# Side-chain swaps in a nanobody directed at a ParD family antitoxin

The target is a type II toxin-antitoxin system ParD family antitoxin from a Chloroflexota bacterium.

Target sequence: MLEQPAIKALEVIANTLVGTGRYQTQTEAIRGIAIEQVNRKISLYESRVKRFEKKHRANFEIFGKRLRGRATIRQEDEWMEWEAALAMLAAWRNAKKAIEN

Starting nanobody, numbered sequentially along its chain: QVQLQESGGGLVQAGDSLRLSCAASGRISSIDTMGWFRQAPGKEREFVAGIRLSSDRTHYADFVKGRFTISRDNVKNTVYLQMNSLKPEDTAVYYCAAYSFKGGASTTNVEVYWGQGTQVTVSS

Predicted starting complex, target first:
Amino acid sequence: MLEQPAIKALEVIANTLVGTGRYQTQTEAIRGIAIEQVNRKISLYESRVKRFEKKHRANFEIFGKRLRGRATIRQEDEWMEWEAALAMLAAWRNAKKAIEN
Amino acid sequence: QVQLQESGGGLVQAGDSLRLSCAASGRISSIDTMGWFRQAPGKEREFVAGIRLSSDRTHYADFVKGRFTISRDNVKNTVYLQMNSLKPEDTAVYYCAAYSFKGGASTTNVEVYWGQGTQVTVSS
Repeated sequence: MLEQPAIKALEVIANTLVGTGRYQTQTEAIRGIAIEQVNRKISLYESRVKRFEKKHRANFEIFGKRLRGRATIRQEDEWMEWEAALAMLAAWRNAKKAIEN
Repeated sequence: QVQLQESGGGLVQAGDSLRLSCAASGRISSIDTMGWFRQAPGKEREFVAGIRLSSDRTHYADFVKGRFTISRDNVKNTVYLQMNSLKPEDTAVYYCAAYSFKGGASTTNVEVYWGQGTQVTVSS
């Protein structure tokens, strides 16, 4: 259950965005705030995935195929860190879909 | 369509141990990696530990520092997190995760399945 001060903060921001012309309704403004936060997170995890891709000169599928059945401890550490970043990226992309319907 | 159910959370004192369990069911044949994330109040969910089911190789976040051990039952589709020497900063909701990757050479479609989470509270 959201506390009354948190609801008021969202209403203030949403009303300001409507009043300045960024959105036409309060509902659109609240949805827009949520989408902007989700996009920020997606960009963060996309950047992490890109750093892995650049480091290993491969996409995740190719990297995994090279390692399957024969990864060293160090290679498995990298493989699972990359997997964790992809899991977080997927979670945020799913949140975006839920917001956009 | 994979369902994950965590159990084993609770309230403990600093220094105590807990063992978390995660039972997987459904269409699990495409899952090669399972693991644990945690989410403390006011923080983003973070990786804790993972295990590759095809090799039993494991990986741990740096903050674990040998205190946690991930394992699994080869017969059951169950993954465990043994948490020793618990600290108040380990207080979080712990989520089981399972990963399914579908993709071509240029794209990777990732499905991640999450459990509902189990609360671990460590008091000083």

None of these binders has been made or assayed, so all structures and binding effects are predictions.

(1) Swapping the starting binder's Asp32 to Tyr, Ser55 to Leu, Phe101 to Trp and Val112 to Lys is predicted to be very damaging. The starting design, which remains the incumbent, has a salt bridge from Asp32 to target Arg68, while Phe101 and Val112 rest against target Phe60 and Ala87. The variant cannot be placed reliably, but losing an ion pair and putting a charge at a nonpolar contact are plausible costs.

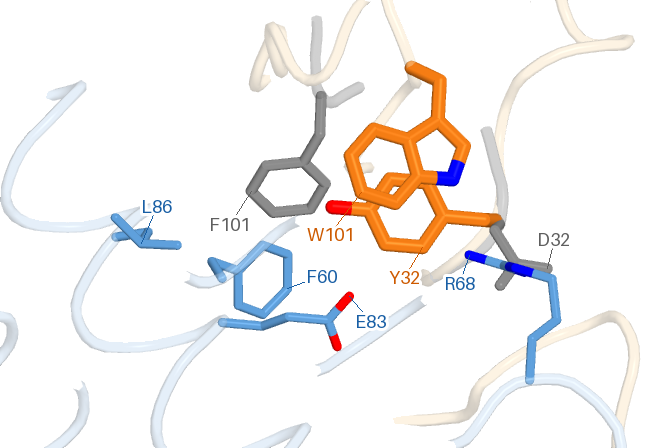
Phe101 to Trp and Asp32 to Tyr are overlaid on the earlier pose near target Phe60 and Arg68, with old side chains gray, new ones orange and target residues blue. Throughout, dashed lines are the polar contacts of just the one model drawn; the text goes by what most predictions agree on, which may be fewer bonds.

(2) With Gly50 to Thr, Ser54 to Arg, Tyr99 to Trp and Ala105 to Gly, predicted binding is reduced. Trp99 keeps the tyrosine's packing against target Glu83 and Ala87 and adds a hydrogen bond to the Glu83 backbone. However, Arg54 brings positive charge close to target Arg68, and binder His59 loses its hydrogen bond to target Asp77, which may outweigh the gain.

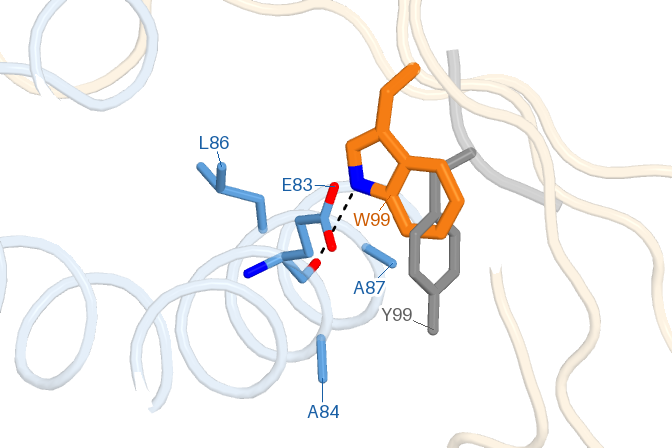
Tyr99 to Trp is shown with target Glu83, Ala84, Leu86 and Ala87.

(3) The design carrying Arg52 to Trp and Phe101 to Arg is a much poorer predicted binder. In the incumbent, Arg52 of CDR2 lies against target Trp79 and forms salt bridges with Glu76 and Glu83 on the same helix. No dependable complex emerges, but tryptophan cannot replace those ion pairs, and arginine may suit target Phe60 less well than an aromatic ring does.

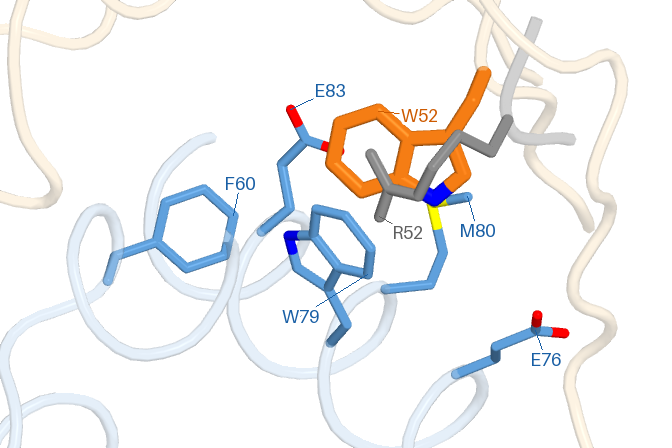
Arg52 to Trp is shown among target Glu76, Trp79, Met80 and Glu83.

(4) Arg52 to Tyr, Gly103 to Pro and Ala105 to Leu together greatly reduce predicted binding. The binding geometry becomes uncertain. Gly103 and Ala105 only graze the target around Glu61, so removing the charge of Arg52 is the readier explanation, although proline could also distort CDR3.

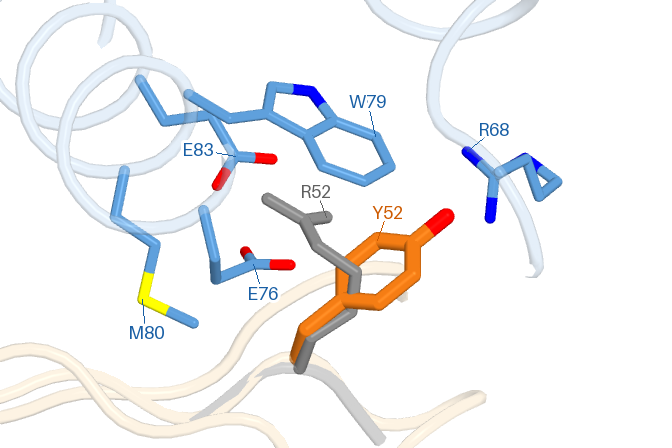
Arg52 to Tyr is overlaid on the earlier pose beside target Glu76, Trp79 and Glu83.

(5) Combining Ser54 to Leu, Ser55 to Asp and Ser106 to Gln is predicted to be strongly damaging. Ser54 and Ser55 brush target Arg68 and Glu76, respectively, and Ser106 has no consistent partner. Asp55 might repel target Glu76, but the variant has no trustworthy placement, and such light contacts hardly explain so large a loss.

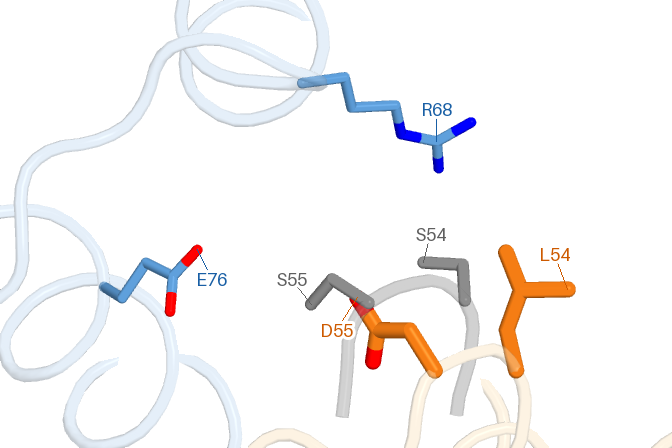
Ser55 to Asp and Ser54 to Leu appear with target Arg68 and Glu76.

(6) With Arg57 to Ile, Tyr99 to Phe and Gly104 to Phe, predicted binding is sharply reduced. Ile57 lies against target Ile73 and Glu76 but cannot reproduce the arginine's hydrogen bond to the backbone of target Ala71. Phe99 preserves the tyrosine's packing, and Phe104 finds no lasting contact. The lost bond to the target loop is a likely cause, though it is not tested alone.

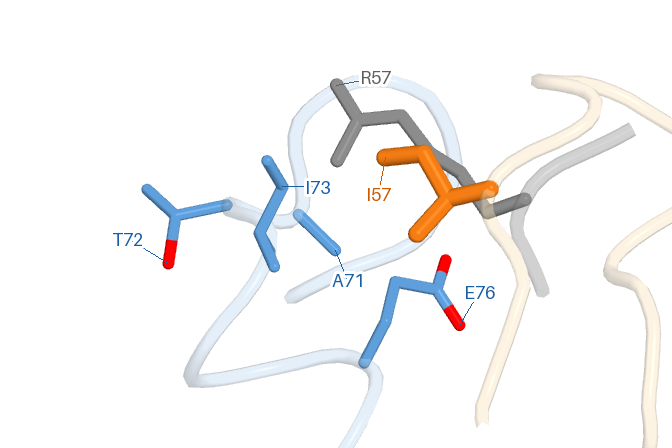
Arg57 to Ile is shown beside target Ala71, Thr72, Ile73 and Glu76.

(7) Asp32 to Thr, Tyr99 to Arg and Phe101 to Val give a far poorer predicted binder. The swaps remove the acid that pairs with target Arg68 and the CDR3 rings that cover target Glu83, Ala87 and Phe60. With no credible model of the complex, any of these losses could be responsible.

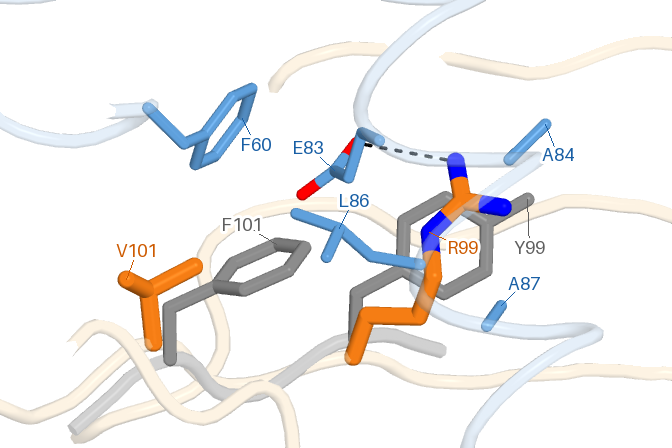
Tyr99 to Arg and Phe101 to Val appear with target Phe60, Glu83 and Ala87.

(8) The set of Arg52 to Leu, Ser55 to Leu, Tyr99 to Arg and Val112 to Tyr is predicted to be severely damaging. Leucine cannot form the salt bridges of Arg52, and target Ala87, formerly met by Tyr99 and Val112, would face a charged side chain and a bulky replacement for valine. Both costs are inferred, since the variant's position is unresolved.

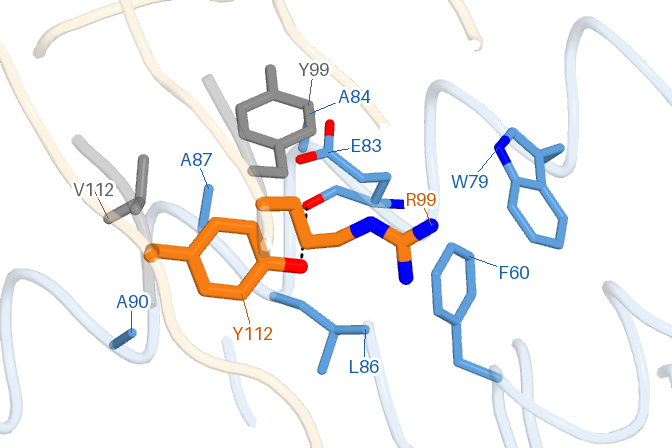
Val112 to Tyr and Tyr99 to Arg are shown near target Glu83, Ala87 and Ala90.

(9) Predicted binding is greatly reduced by Thr33 to Arg, Arg52 to Val and Arg57 to His. The incumbent's residues make polar bonds with target Glu83, Glu76 and the Ala71 backbone. The new contacts cannot be determined, but an arginine at binder position 33 apparently does not compensate for those removed from CDR2.

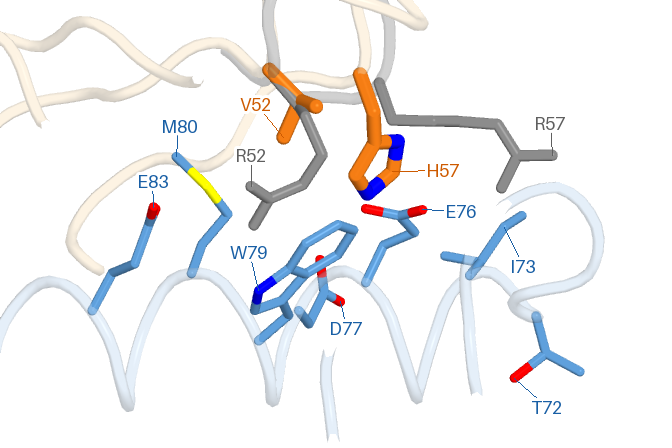
Arg57 to His and Arg52 to Val appear with target Thr72, Glu76, Trp79 and Glu83.

(10) The design with Asp32 to Gly, Ser55 to Gly, Gly103 to Thr and Val110 to Ile is a poorer predicted binder. Ile110 meets target Leu86 as valine does, and Thr103 still only skims target Glu61. Gly32 gives up the salt bridge to target Arg68, which, perhaps with added loop flexibility from the glycines, may explain the decline.

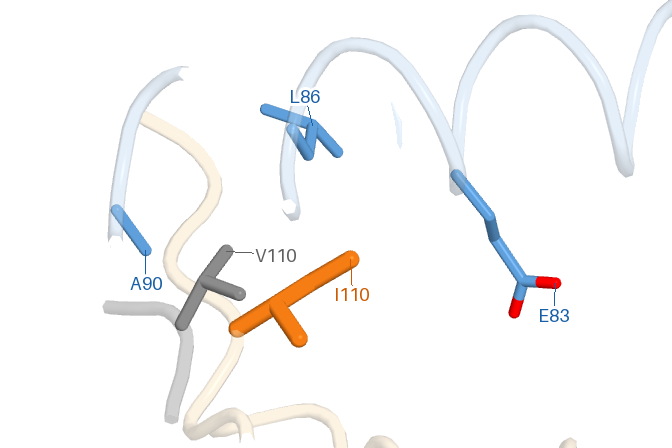
Val110 to Ile is shown with target Glu83, Leu86 and Ala90.

(11) Pairing Phe101 to Tyr with Val110 to Ile is predicted to be advantageous. Tyr101 keeps its ring against target Phe60, and its hydroxyl adds hydrogen bonds to target Trp79 and Glu83. The larger Ile110 reaches target Phe60 as well as Leu86. Either swap may contribute, although binder Asp32 now sits near the like charge of target Glu83. This design becomes the incumbent.

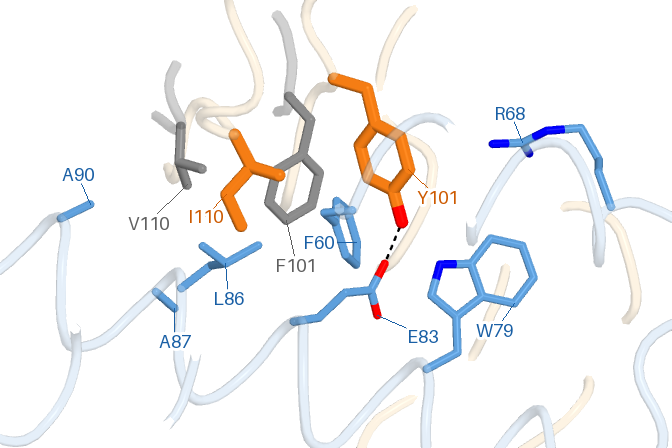
Phe101 to Tyr and Val110 to Ile appear with target Phe60, Trp79, Glu83 and Leu86.

(12) With Asp32 to Glu, Gly50 to Ile, Arg52 to Glu and Ala105 to Val, predicted binding is heavily reduced. No reliable arrangement is found. In the incumbent's geometry, Glu52 would sit between target Glu76 and Glu83, probably turning attraction into repulsion, while Ile50 might crowd target Met80.

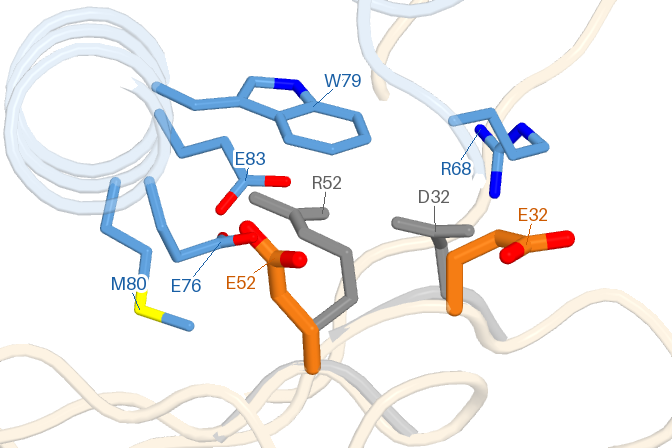
Arg52 to Glu and Asp32 to Glu are overlaid on the earlier pose near target Arg68, Glu76 and Glu83.

(13) Asp32 to Tyr, Ile51 to Met, Arg57 to Lys and Val112 to Tyr yield a much poorer predicted binder. Arg57 in the incumbent hydrogen-bonds to the backbone of target Ala71 and Thr72, which lysine may fail to match despite its equal charge. The tyrosines also remove the acid facing target Arg68 and add bulk at target Ala87. The complex is too uncertain to distinguish these possibilities.

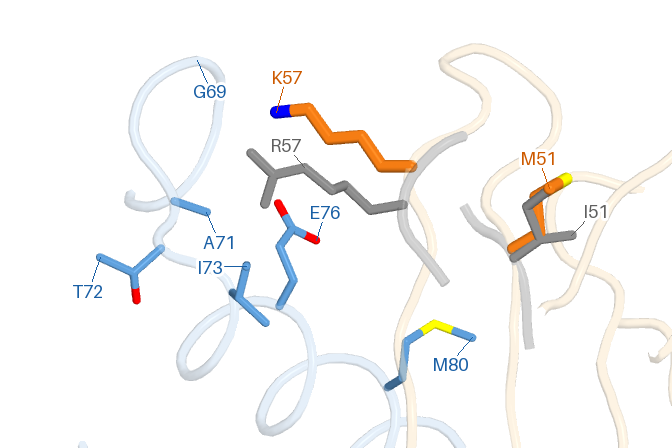
Arg57 to Lys and Ile51 to Met are shown with target Ala71, Thr72, Glu76 and Met80.

(14) Swapping Gly50 to Tyr and Lys102 to His is predicted to be highly damaging. Lys102 has no stable target contact, whereas Gly50 lies just within reach of target Met80. There may be no room for a ring at position 50, although the variant gives no firm structure to confirm this.

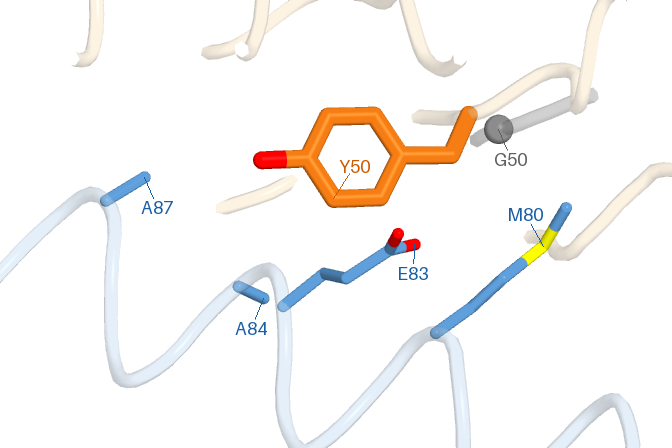
Gly50 to Tyr is shown near target Met80, Glu83, Ala84 and Ala87.

(15) Predicted binding is steeply reduced by Gly50 to Ile, Tyr99 to Gly and Tyr101 to Asn. The design cannot be positioned with confidence. It lacks the rings that cover target Phe60, Glu83 and Ala87, and asparagine is probably too short to keep the hydrogen bonds of Tyr101. Bulk at position 50 may again contribute.

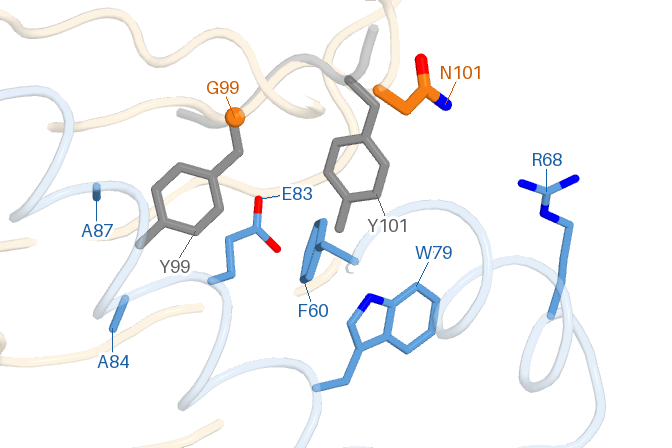
Tyr101 to Asn and Tyr99 to Gly appear with target Phe60, Trp79, Glu83 and Ala87.

(16) Gly103 to Arg with Thr108 to Leu is predicted to be tolerated, leaving binding about unchanged. Arg103 turns a faint contact with target Glu61 into a salt bridge but also approaches target Lys65, so attraction and repulsion may cancel. Packing at position 108 moves from target Asn59 to Glu61. The incumbent is retained without these swaps.

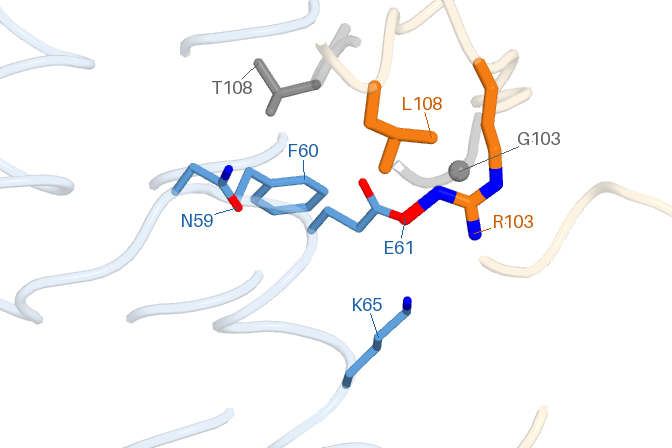
Thr108 to Leu and Gly103 to Arg are shown with target Asn59, Phe60, Glu61 and Lys65.

(17) With Thr33 to Val, Gly103 to Arg and Ser106 to Gly, predicted binding is improved. Val33 loses the threonine's hydrogen bond to target Glu83 and only brushes that residue and Met80, while neither Arg103 nor Gly106 holds a persistent contact. The contacts do not explain the gain. All three swaps pass into the new incumbent.

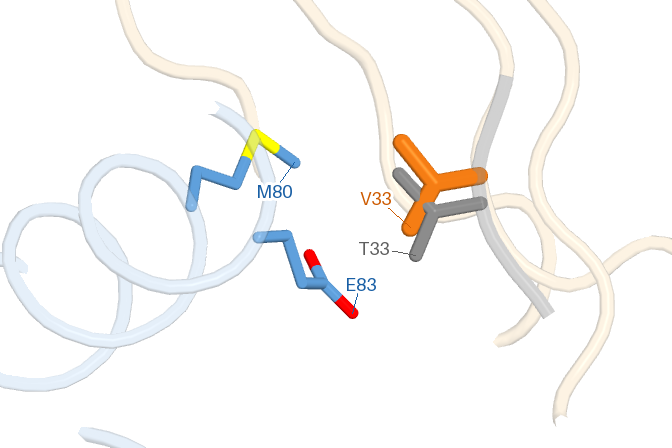
Thr33 to Val is shown beside target Met80 and Glu83.

(18) Ile31 to Thr, Tyr99 to Phe, Thr108 to Leu and Asn109 to Thr give a better predicted binder. Phe99 keeps its contacts with target Glu83 and Ala87 and adds Ala84. Leu108 settles against target Phe60 and Glu61, where threonine only grazes Phe60. Thr109 lightly touches target Phe60 and Leu86, and Thr31 has no regular partner. Elsewhere, binder Val33 and Phe47 close onto target Met80, though some other framework packing is lost. Fuller nonpolar contact plausibly explains the gain, but no swap is isolated, and all four are kept.

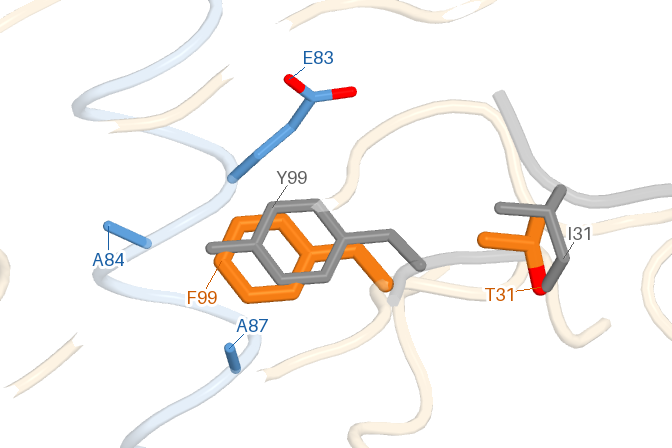
Tyr99 to Phe and Ile31 to Thr appear with target Glu83, Ala84 and Ala87.

Design 18 is the best overall and a far better predicted binder than the starting nanobody. It carries Ile31 to Thr, Thr33 to Val, Tyr99 to Phe, Phe101 to Tyr, Gly103 to Arg, Ser106 to Gly, Thr108 to Leu, Asn109 to Thr and Val110 to Ile.

Final sequence: QVQLQESGGGLVQAGDSLRLSCAASGRISSTDVMGWFRQAPGKEREFVAGIRLSSDRTHYADFVKGRFTISRDNVKNTVYLQMNSLKPEDTAVYYCAAFSYKRGAGTLTIEVYWGQGTQVTVSS

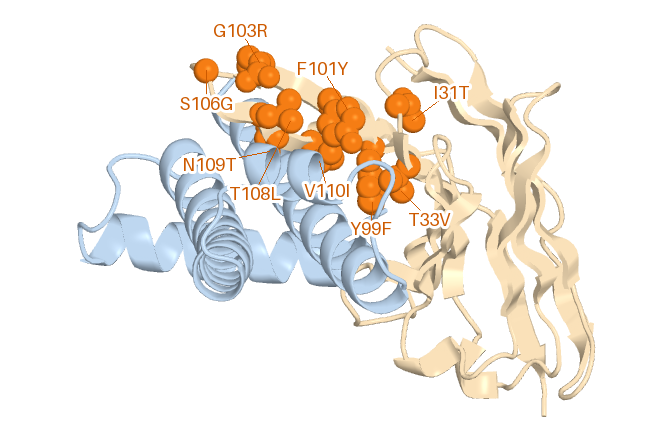
The whole final complex is shown with the target pale blue, the binder pale orange and the side chains that differ from the start as orange spheres.

The predictions favor a binder that keeps its polar anchors: Asp32 for target Arg68, Arg52 for target Glu76 and Glu83, and Arg57 for the target backbone at Ala71 and Thr72. Binder His59 bonds to target Asp77 and Glu81, framework Glu44 to target Lys41, Tyr45 and Trp92, and framework Phe37, Phe47 and Trp114 cover target Met80, Ala84 and Met88, although none of these binder positions is varied.

In CDR3, the predictions favor mostly nonpolar coverage of target Phe60 and the helix face around Leu86 and Ala87. The best design supplies it with phenylalanine at 99, a hydrogen-bonding tyrosine at 101, and aliphatic side chains at 108, 110 and 112. Disfavored designs replace the charged anchors, strip the rings from 99 and 101, enlarge Gly50, put lysine or tyrosine at 112, or place like charges at 54 and 55 beside target Arg68 and Glu76. Because every design combines swaps, these preferences for individual positions remain inferences.